The binder covers a largely hydrophobic stretch of two helices and an adjoining loop on bacterioferritin, a bacterial iron-storage protein, with charged side chains along one edge.

Target sequence: MDKRLLDILNDSIARELAATIQYMWQHVMVKGLESPEIAEIFKKTSIVEMKHAEKFAERLDYFNGVPTTIPAKIQVGGDTRKMLQDNLAIEREAIELYKKAIKLCVELDDPVTRLMYEEILTDEEDHEYTFSTILGE

Starting design, a 71-residue minibinder: DDDDDEDEEDEEELRLLKFLERWIERNRDELIKIAVDQGYSAKTARRLAKQIVSAFGELAEEVEERRRRRR

Structure prediction before any mutation:
């Protein structure tokens, strides 16, 4: 199996673990007048990212790779605006990473992994839209 | 058929939530270090790590309760 595919699957797992933990941390921490709805969004999004991490890990295991348990960089702290800005940044990073993964899957003639990334990319674009909309951007 | 699909989704969700709860407990010191590096006091970081474990545990209990109501 092409090592670039195994590596990008693990990079994707690490990113999804980081998002899962970051969004759950923010769910617990968010305060303010609109905090119940924003907290619920952070919780639901955390669960979606958790399911993404599992999908990537299952695919990596299919290729006899070893899924990482080390998350990428996690951003916590700050007020609600800071949390949303941090989340928007890592969603945009994921969108770019997953677009690169899709191009690699085309190069390697791996349509099953490509479809998985396309479905997950749809979720990340929805997350980016949600966070940018709350920020008023 | 719809009930079977919901049971499978809940079972998978429960497994994942318990995995994350255990993972966070196992990696608690590293998570505390990350939070301290990003500006939390050590006392606050330890409290937050415990609250996150509790949050995943509460989500798992919600899934288990939902499953019990279907049975």
């Amino acid at each position: 199996m092409d090592k670039r595919l195994l590596d990008i699957l693990n990079d994707s797992i690490a990113r999804e673990l980081a998002a899962t933990i970051q969004y759950m941390w923010q769910h617990v921490m968010v305060k303010g007048l609109e905090s119940p709805e924003i907290a619920e969004i952070f919780k639901k999004t955390s669960i979606v990212e958790m399911k993404h991490a599992e999908k990537f890990a299952e695919r990596l295991d299919y290729f006899n790779g070893v899924p990482t348990t080390i998350p990428a960089k996690i951003q916590v702290g700050g007020d609600t605006r800071k949390m949303l800005q941090d989340n928007l940044a890592i969603e945009r990073e994921a969108i770019e990473l997953y677009k690169k993964a899709i191009k690699l899957c085309v190069e390697l003639d791996d349509p099953v992994t490509r479809l998985m990334y396309e479905e997950i990319l749809t979720d990340e674009e929805d997350h980016e839209y949600t966070f940018s909309t709350i920020l008023g951007e | 058929d719809d009930d079977d699909d919901e049971d499978e989704e809940d079972e998978e969700e429960l497994r994942l939530l318990k995995f994350l709860e255990r993972w966070i407990e196992r990696n608690r010191d590293e998570l505390i270090k990350i939070a301290v590096d990003q500006g939390y006091s050590a006392k606050t970081a330890r409290r937050l790590a415990k609250q996150i474990v509790s949050a995943f545990g509460e989500l798992a209990e919600e899934v288990e309760e939902r499953r019990r109501r279907r049975r």

The binder's first helix runs from the target's Glu54 and Lys51, across Met50 and Ile21, to the loop around Val76. Its second helix returns over the target's Trp25, Met24 and Ile47. All structures and binding effects here are computed rather than measured, and may be mistaken. Each variant is made from the baseline, the best design so far, and its substitutions are kept only if it improves on that design.

## Variant 1: position 62

Changing glutamate 62 to tryptophan likely makes a poorer binder than the starting design, by prediction. The glutamate, on the second helix, only grazes target Lys43. The variant cannot be placed reliably on the target; perhaps a bulky ring is ill suited to this charged edge.

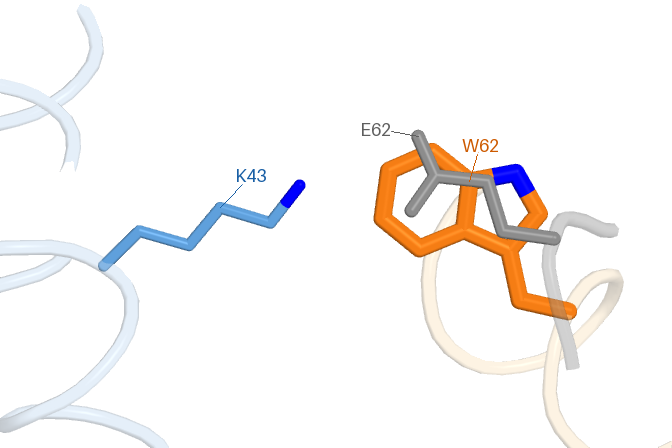
Glutamate 62 to tryptophan beside target Lys43, with the old side chain gray, the new one orange and the target blue. The close-ups each come from a single predicted structure, whose polar contacts are dashed; the text counts only contacts that most of the models share.

## Variant 2: position 20

Leucine 20 to methionine renders the binder stickier toward the target in the model. The leucine rests on target Thr20 and Met50; methionine keeps both and adds Ile21, plausibly because an unbranched, flexible chain follows the surface better. Further along the first helix, binder Glu13 gains a salt bridge to target Lys51. This becomes the baseline.

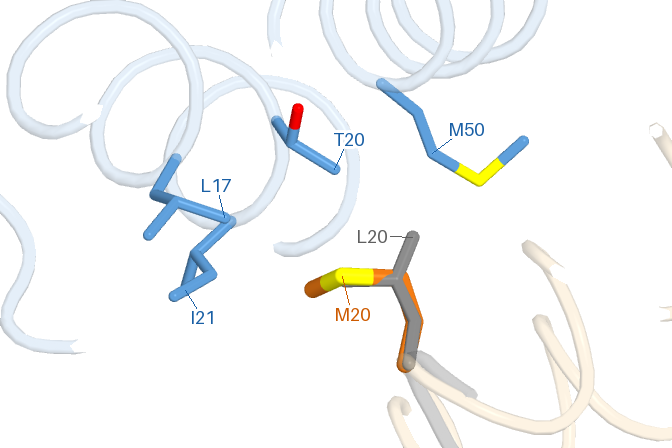
Leucine 20 to methionine among target Leu17, Thr20, Ile21 and Met50.

## Variant 3: positions 15, 17 and 35

With arginine 15 to asparagine, leucine 17 to glutamine and alanine 35 to isoleucine, predicted binding is severely impaired. In the baseline these residues respectively pair with target Glu54, cover Met50 and sit against Trp25. No dependable pose emerges, so lost charge, lost hydrophobic contact and crowding are all candidates.

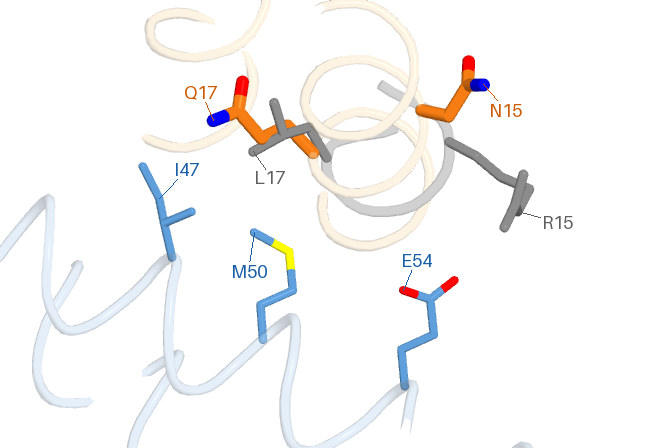
Leucine 17 to glutamine and arginine 15 to asparagine, with target Ile47, Met50 and Glu54.

## Variant 4: position 17

Should leucine 17 to asparagine be adopted, the target is expected to be held far more weakly. The leucine lies against target Met50, and without it the binder's placement becomes uncertain. I infer that this spot needs a nonpolar side chain, which would also fit the previous variant's glutamine.

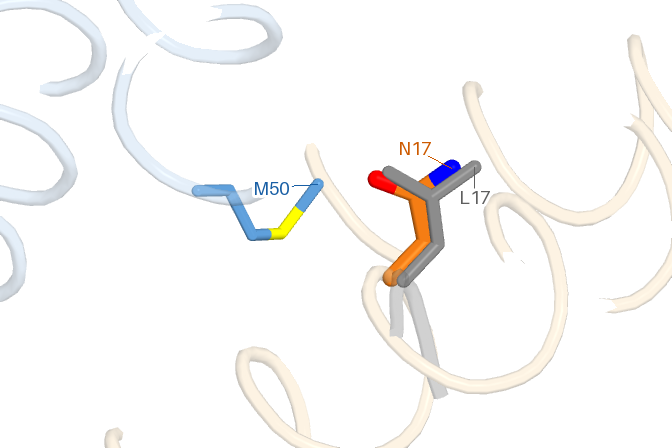
Leucine 17 to asparagine next to target Met50.

## Variant 5: positions 16, 20 and 35

Leucine 16 to arginine, methionine 20 to tryptophan and alanine 35 to isoleucine are together a large predicted loss for binding. The original residues meet the target around Lys51, Ile21 and Trp25 respectively. Arginine might repel that lysine, and either of the other two might overfill its site, but there is no trustworthy pose to check.

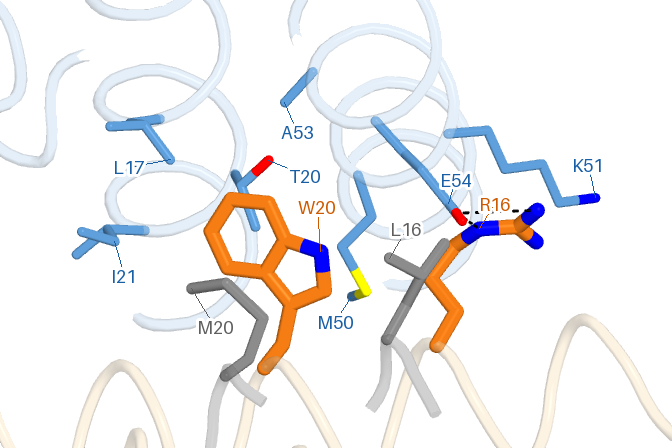
Methionine 20 to tryptophan and leucine 16 to arginine, near target Thr20, Ile21, Met50, Lys51 and Glu54.

## Variant 6: positions 15, 59 and 62

Against the baseline, arginine 15 to tyrosine, leucine 59 to phenylalanine and glutamate 62 to valine sharply lower predicted affinity. Binder Arg15 forms a salt bridge with target Glu54, Leu59 nestles among target Met24, Lys43 and Ile47, and Glu62 has no stable partner. The first two are the likelier culprits, though the variant's geometry is unresolved.

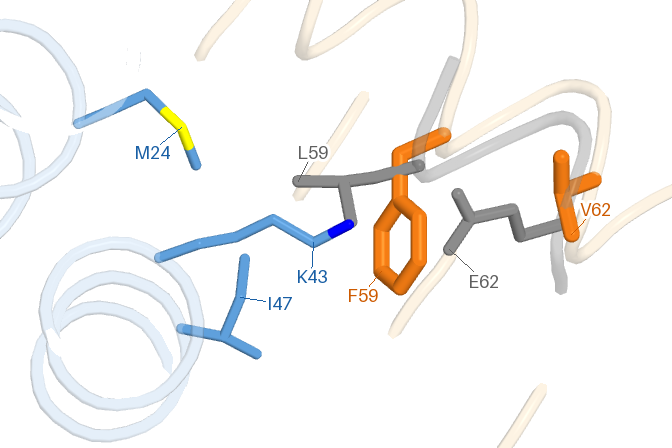
Leucine 59 to phenylalanine and glutamate 62 to valine, with target Met24, Lys43 and Ile47.

## Variant 7: position 31

Leucine 31 to glutamine is predicted to give a much poorer binder. The leucine lightly brushes target Ile21, Trp25 and Ile74, and glutamine still brushes the first two, while binder Glu62 even gains a salt bridge to target Lys43. These contacts hardly explain the drop; the cost may lie in burying an amide among hydrophobic groups.

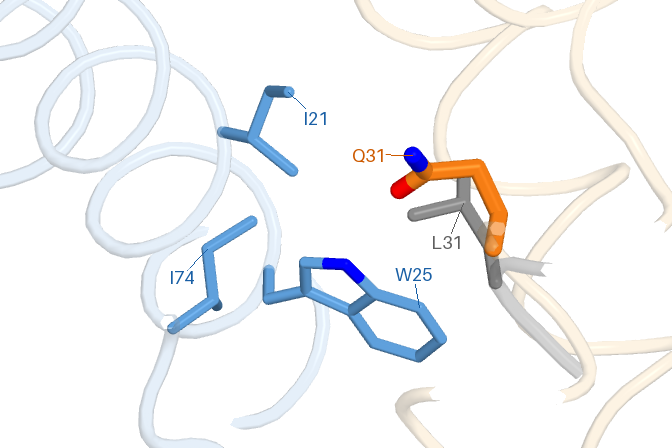
Leucine 31 to glutamine facing target Ile21, Trp25 and Ile74.

## Variant 8: positions 13, 20 and 56

Glutamate 13 to leucine, methionine 20 to valine and phenylalanine 56 to valine leave the modelled binder far less sticky. The glutamate pairs with target Lys51, while the methionine and phenylalanine converge on target Thr20 from different helices. No convincing complex results. Two short valines could leave the centre underfilled, but neither is tested alone.

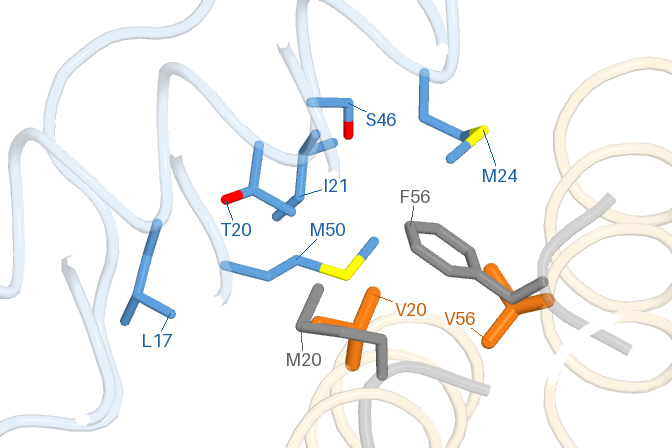
Methionine 20 and phenylalanine 56 each changed to valine, over target Thr20, Ile21, Met24 and Met50.

## Variant 9: positions 13, 40 and 51

Computed binding is greatly impaired by glutamate 13 to tyrosine, tyrosine 40 to leucine and glutamine 51 to tryptophan. Tyr40, in the binder's loop, lies against target Met29 and Val76 and hydrogen-bonds to the backbone of Gly77; binder Gln51 leans on target Val28. The tyrosine's ring and hydroxyl go, as does the charge facing target Lys51, and with the pose uncertain I cannot apportion the loss.

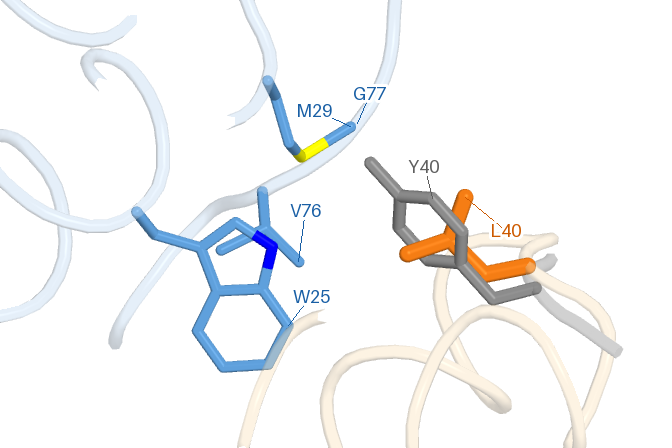
Tyrosine 40 to leucine, with target Trp25, Met29, Val76 and Gly77.

## Variant 10: position 16

If leucine 16 to glycine is adopted, the target is predicted to be held far more tightly. The leucine presses against target Met50, Lys51 and Glu54, whereas glycine only skims Met50 and Glu54. Elsewhere, binder Phe19 and Ile24 gain contacts with target Thr69 and Ile21 respectively, and binder Glu12 escapes the like charge of target Glu54, although binder Leu59 leaves target Met24.

Glycine usually destabilizes a helix, so my reading is that the leucine acts as a wedge, and removing it lets the first helix seat better. The new baseline carries Gly16 and Met20.

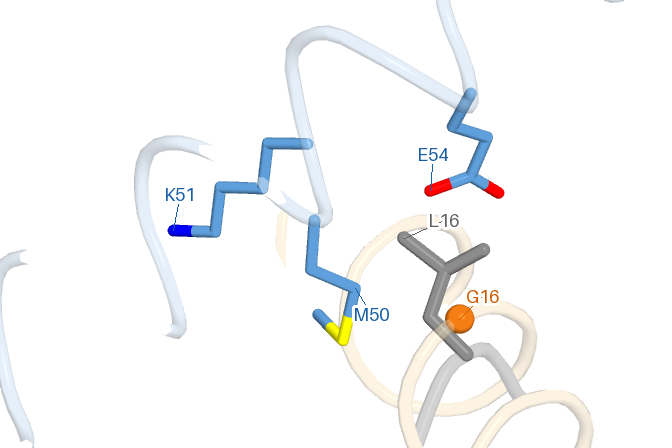
Leucine 16 to glycine opposite target Met50, Lys51 and Glu54.

## Variant 11: position 38

Glutamine 38 to valine is a predicted loss for binding. From the end of the first helix, glutamine hydrogen-bonds to the backbone of target Ile74 and Val76. Valine has no polar group to offer and scarcely reaches Val76. Binder Tyr40 also loses its bond to target Gly77, suggesting that the hold on this loop loosens.

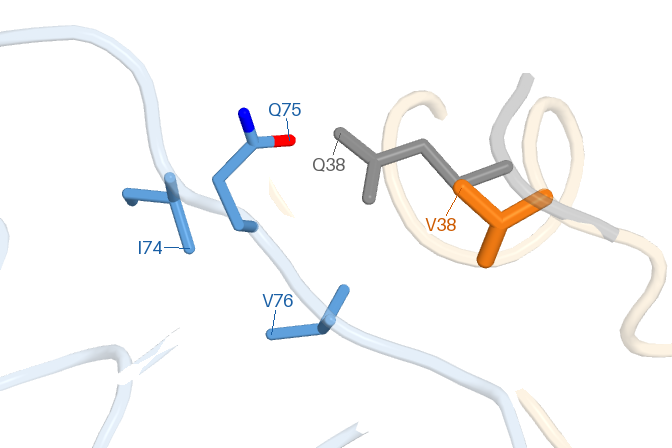
Glutamine 38 to valine alongside target Ile74, Gln75 and Val76.

## Variant 12: positions 12, 51 and 56

Relative to the baseline, glutamate 12 to aspartate, glutamine 51 to histidine and phenylalanine 56 to tyrosine greatly lower computed affinity. Aspartate avoids the like charge of target Glu58, and histidine retains target Val28. Tyrosine keeps target Met24 but loses Thr20, and binder Phe19, Leu31 and Ile52 also lose packing. A hydroxyl in the hydrophobic centre is my suspect, though it is not isolated.

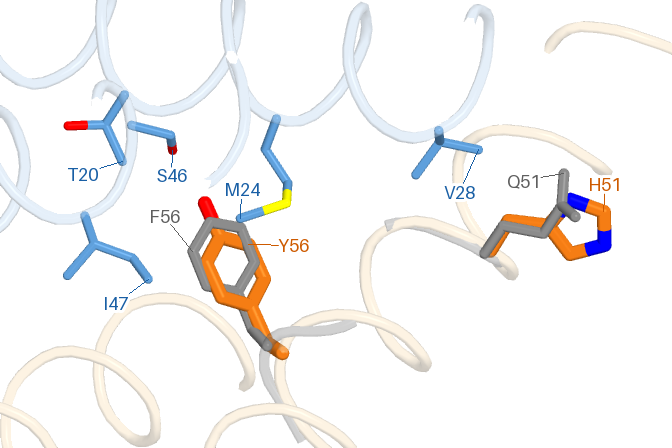
Phenylalanine 56 to tyrosine and glutamine 51 to histidine, with target Thr20, Met24, Val28 and Ile47.

## Variant 13: positions 34, 40 and 56

Isoleucine 34 to phenylalanine, tyrosine 40 to isoleucine and phenylalanine 56 to tryptophan are expected to make a much poorer binder. In the baseline, Ile34 just reaches target Ile74, Tyr40 hydrogen-bonds to target Trp25 and Gly77, and Phe56 covers target Thr20 and Met24. The variant finds no reliable placement; losing the tyrosine or forcing in larger rings could each contribute.

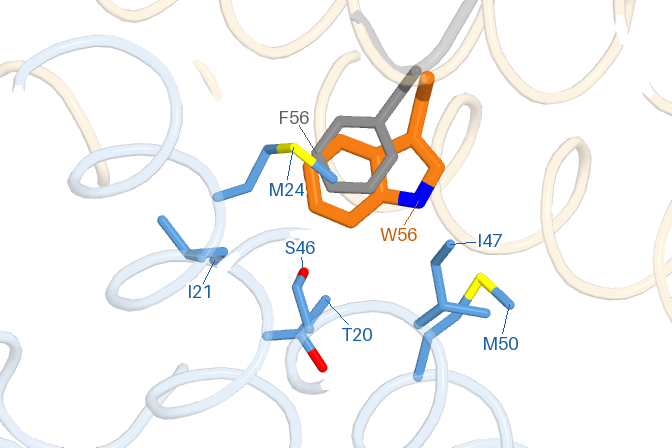
Phenylalanine 56 to tryptophan amid target Thr20, Met24, Ile47 and Met50.

## Variant 14: positions 12, 49 and 55

Glutamate 12 to arginine, alanine 49 to glutamate and alanine 55 to glycine render the binder far less sticky in the prediction. Arginine removes the repulsion with target Glu58 but makes only glancing contact. The two alanines, which graze target Trp25 and rest on Met24 respectively, give way to residues with no lasting contact. Binder Ile24 and Leu31 lose packing too, and these losses may outweigh any electrostatic relief.

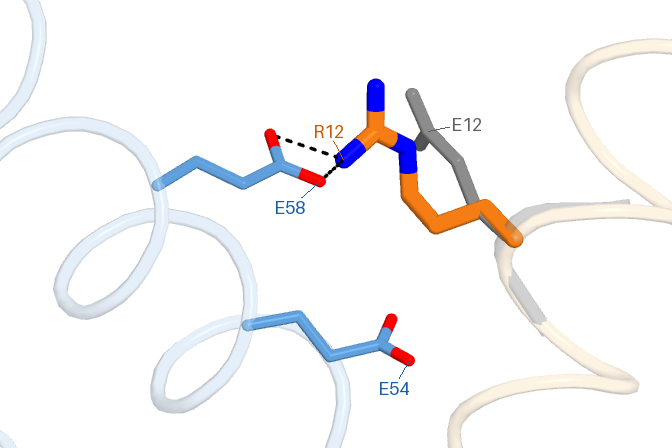
Glutamate 12 to arginine near target Glu54 and Glu58.

## Variant 15: positions 15, 35 and 49

Under arginine 15 to phenylalanine, alanine 35 to methionine and alanine 49 to asparagine, predicted binding is impaired. Phenylalanine gives up the arginine's salt bridges to target Glu54 and Glu58. Methionine still meets target Trp25, while asparagine loses the alanine's slight contact with that ring. Binder Phe19 and Ile24 lose their packing, hinting that the first helix shifts.

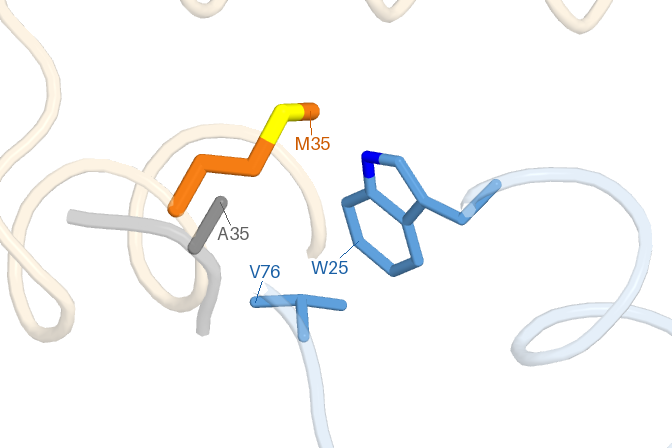
Alanine 35 to methionine, one of this variant's substitutions, with target Trp25 and Val76.

## Variant 16: position 35

Should alanine 35 to methionine be adopted alone, the modelled hold on the target is far weaker. Both side chains contact target Trp25, but binder Ile24 loses its packing against target Ile21, and binder Leu31 against Trp25. The longer chain probably props the helix away, consistent with the losses in both variants carrying isoleucine here. The contacts do not explain why the preceding combination suffers less.

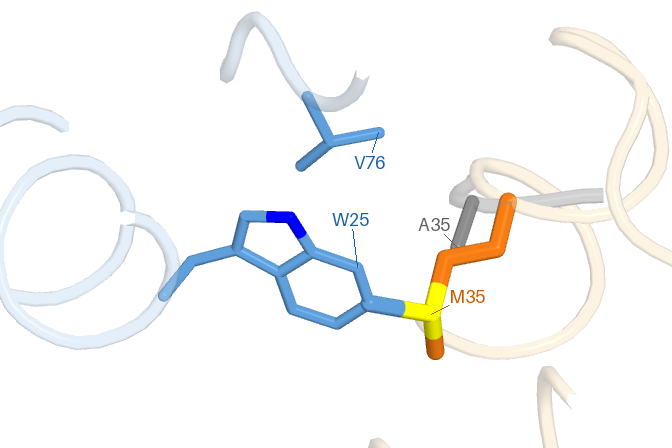
Alanine 35 to methionine beside target Trp25 and Val76.

## Variant 17: positions 13, 48 and 52

Glutamate 13 to leucine, leucine 48 to alanine and isoleucine 52 to valine are together a predicted gain for binding. Leucine 13 trades the salt bridge for light contact with target Ile47, Met50 and Lys51. Alanine still meets target Trp25 and Met29, and valine keeps Met24 and Trp25 while adding Val28.

Binder Gln38 gains a hydrogen bond to the backbone of target Gly77, and binder Tyr40 moves its own from Gly77 to Val76, though binder Leu31 loses its packing against target Trp25. Smaller side chains may let the second helix settle closer, but no single substitution can take the credit. All three are kept.

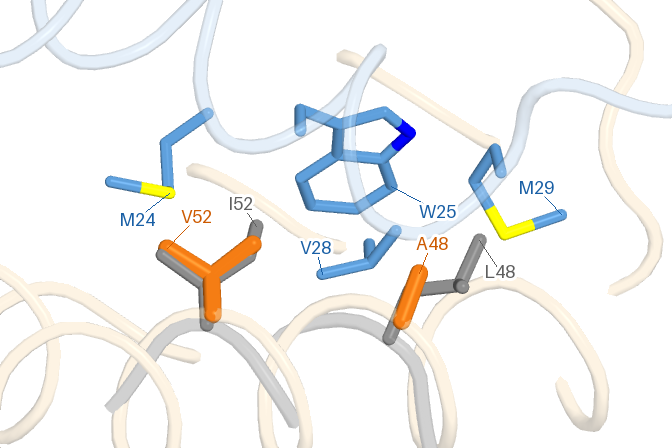
Isoleucine 52 to valine and leucine 48 to alanine, against target Met24, Trp25, Val28 and Met29.

## What this target wants

The best design is variant 17, predicted to bind far better than the start, with a confidently modelled interface. It carries Leu13, Gly16, Met20, Ala48 and Val52.

Final sequence: DDDDDEDEEDEELLRGLKFMERWIERNRDELIKIAVDQGYSAKTARRAAKQVVSAFGELAEEVEERRRRRR

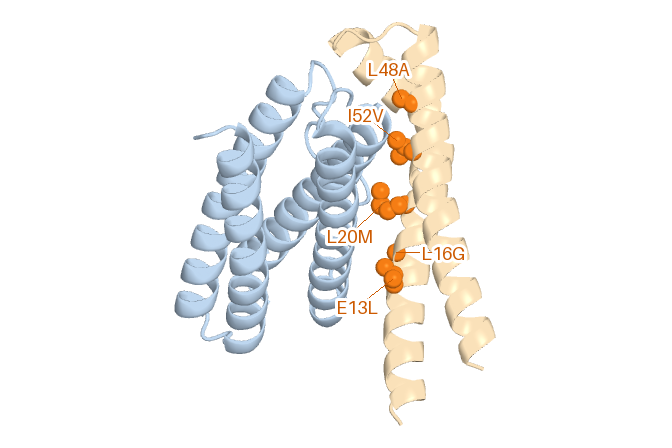
The final complex, with the target pale blue, the binder pale orange and side chains that differ from the start as orange spheres.

The predictions favor a closely fitted hydrophobic centre: binder Leu17 on target Met50, a flexible Met20 across target Thr20, Ile21 and Met50, and a nonpolar Leu31 by target Ile21. Binder Phe56 and Leu59 complete this patch, although they are changed only in combinations, and binder Trp23, never varied, links it to the target's loop.

At that loop, the predictions favor hydrogen bonds to the backbone, supplied by binder Gln38 and Tyr40. Salt bridges at the charged edge seem more negotiable, since the best design does without them.

Where the helices approach the target, small residues are favored: glycine at binder position 16, alanine at 35 and, on joint evidence only, alanine at 48 and valine at 52. The things to avoid are polar side chains at 17 and 31, added bulk at 35, loss of the amide at 38 and, more tentatively, larger rings in the centre.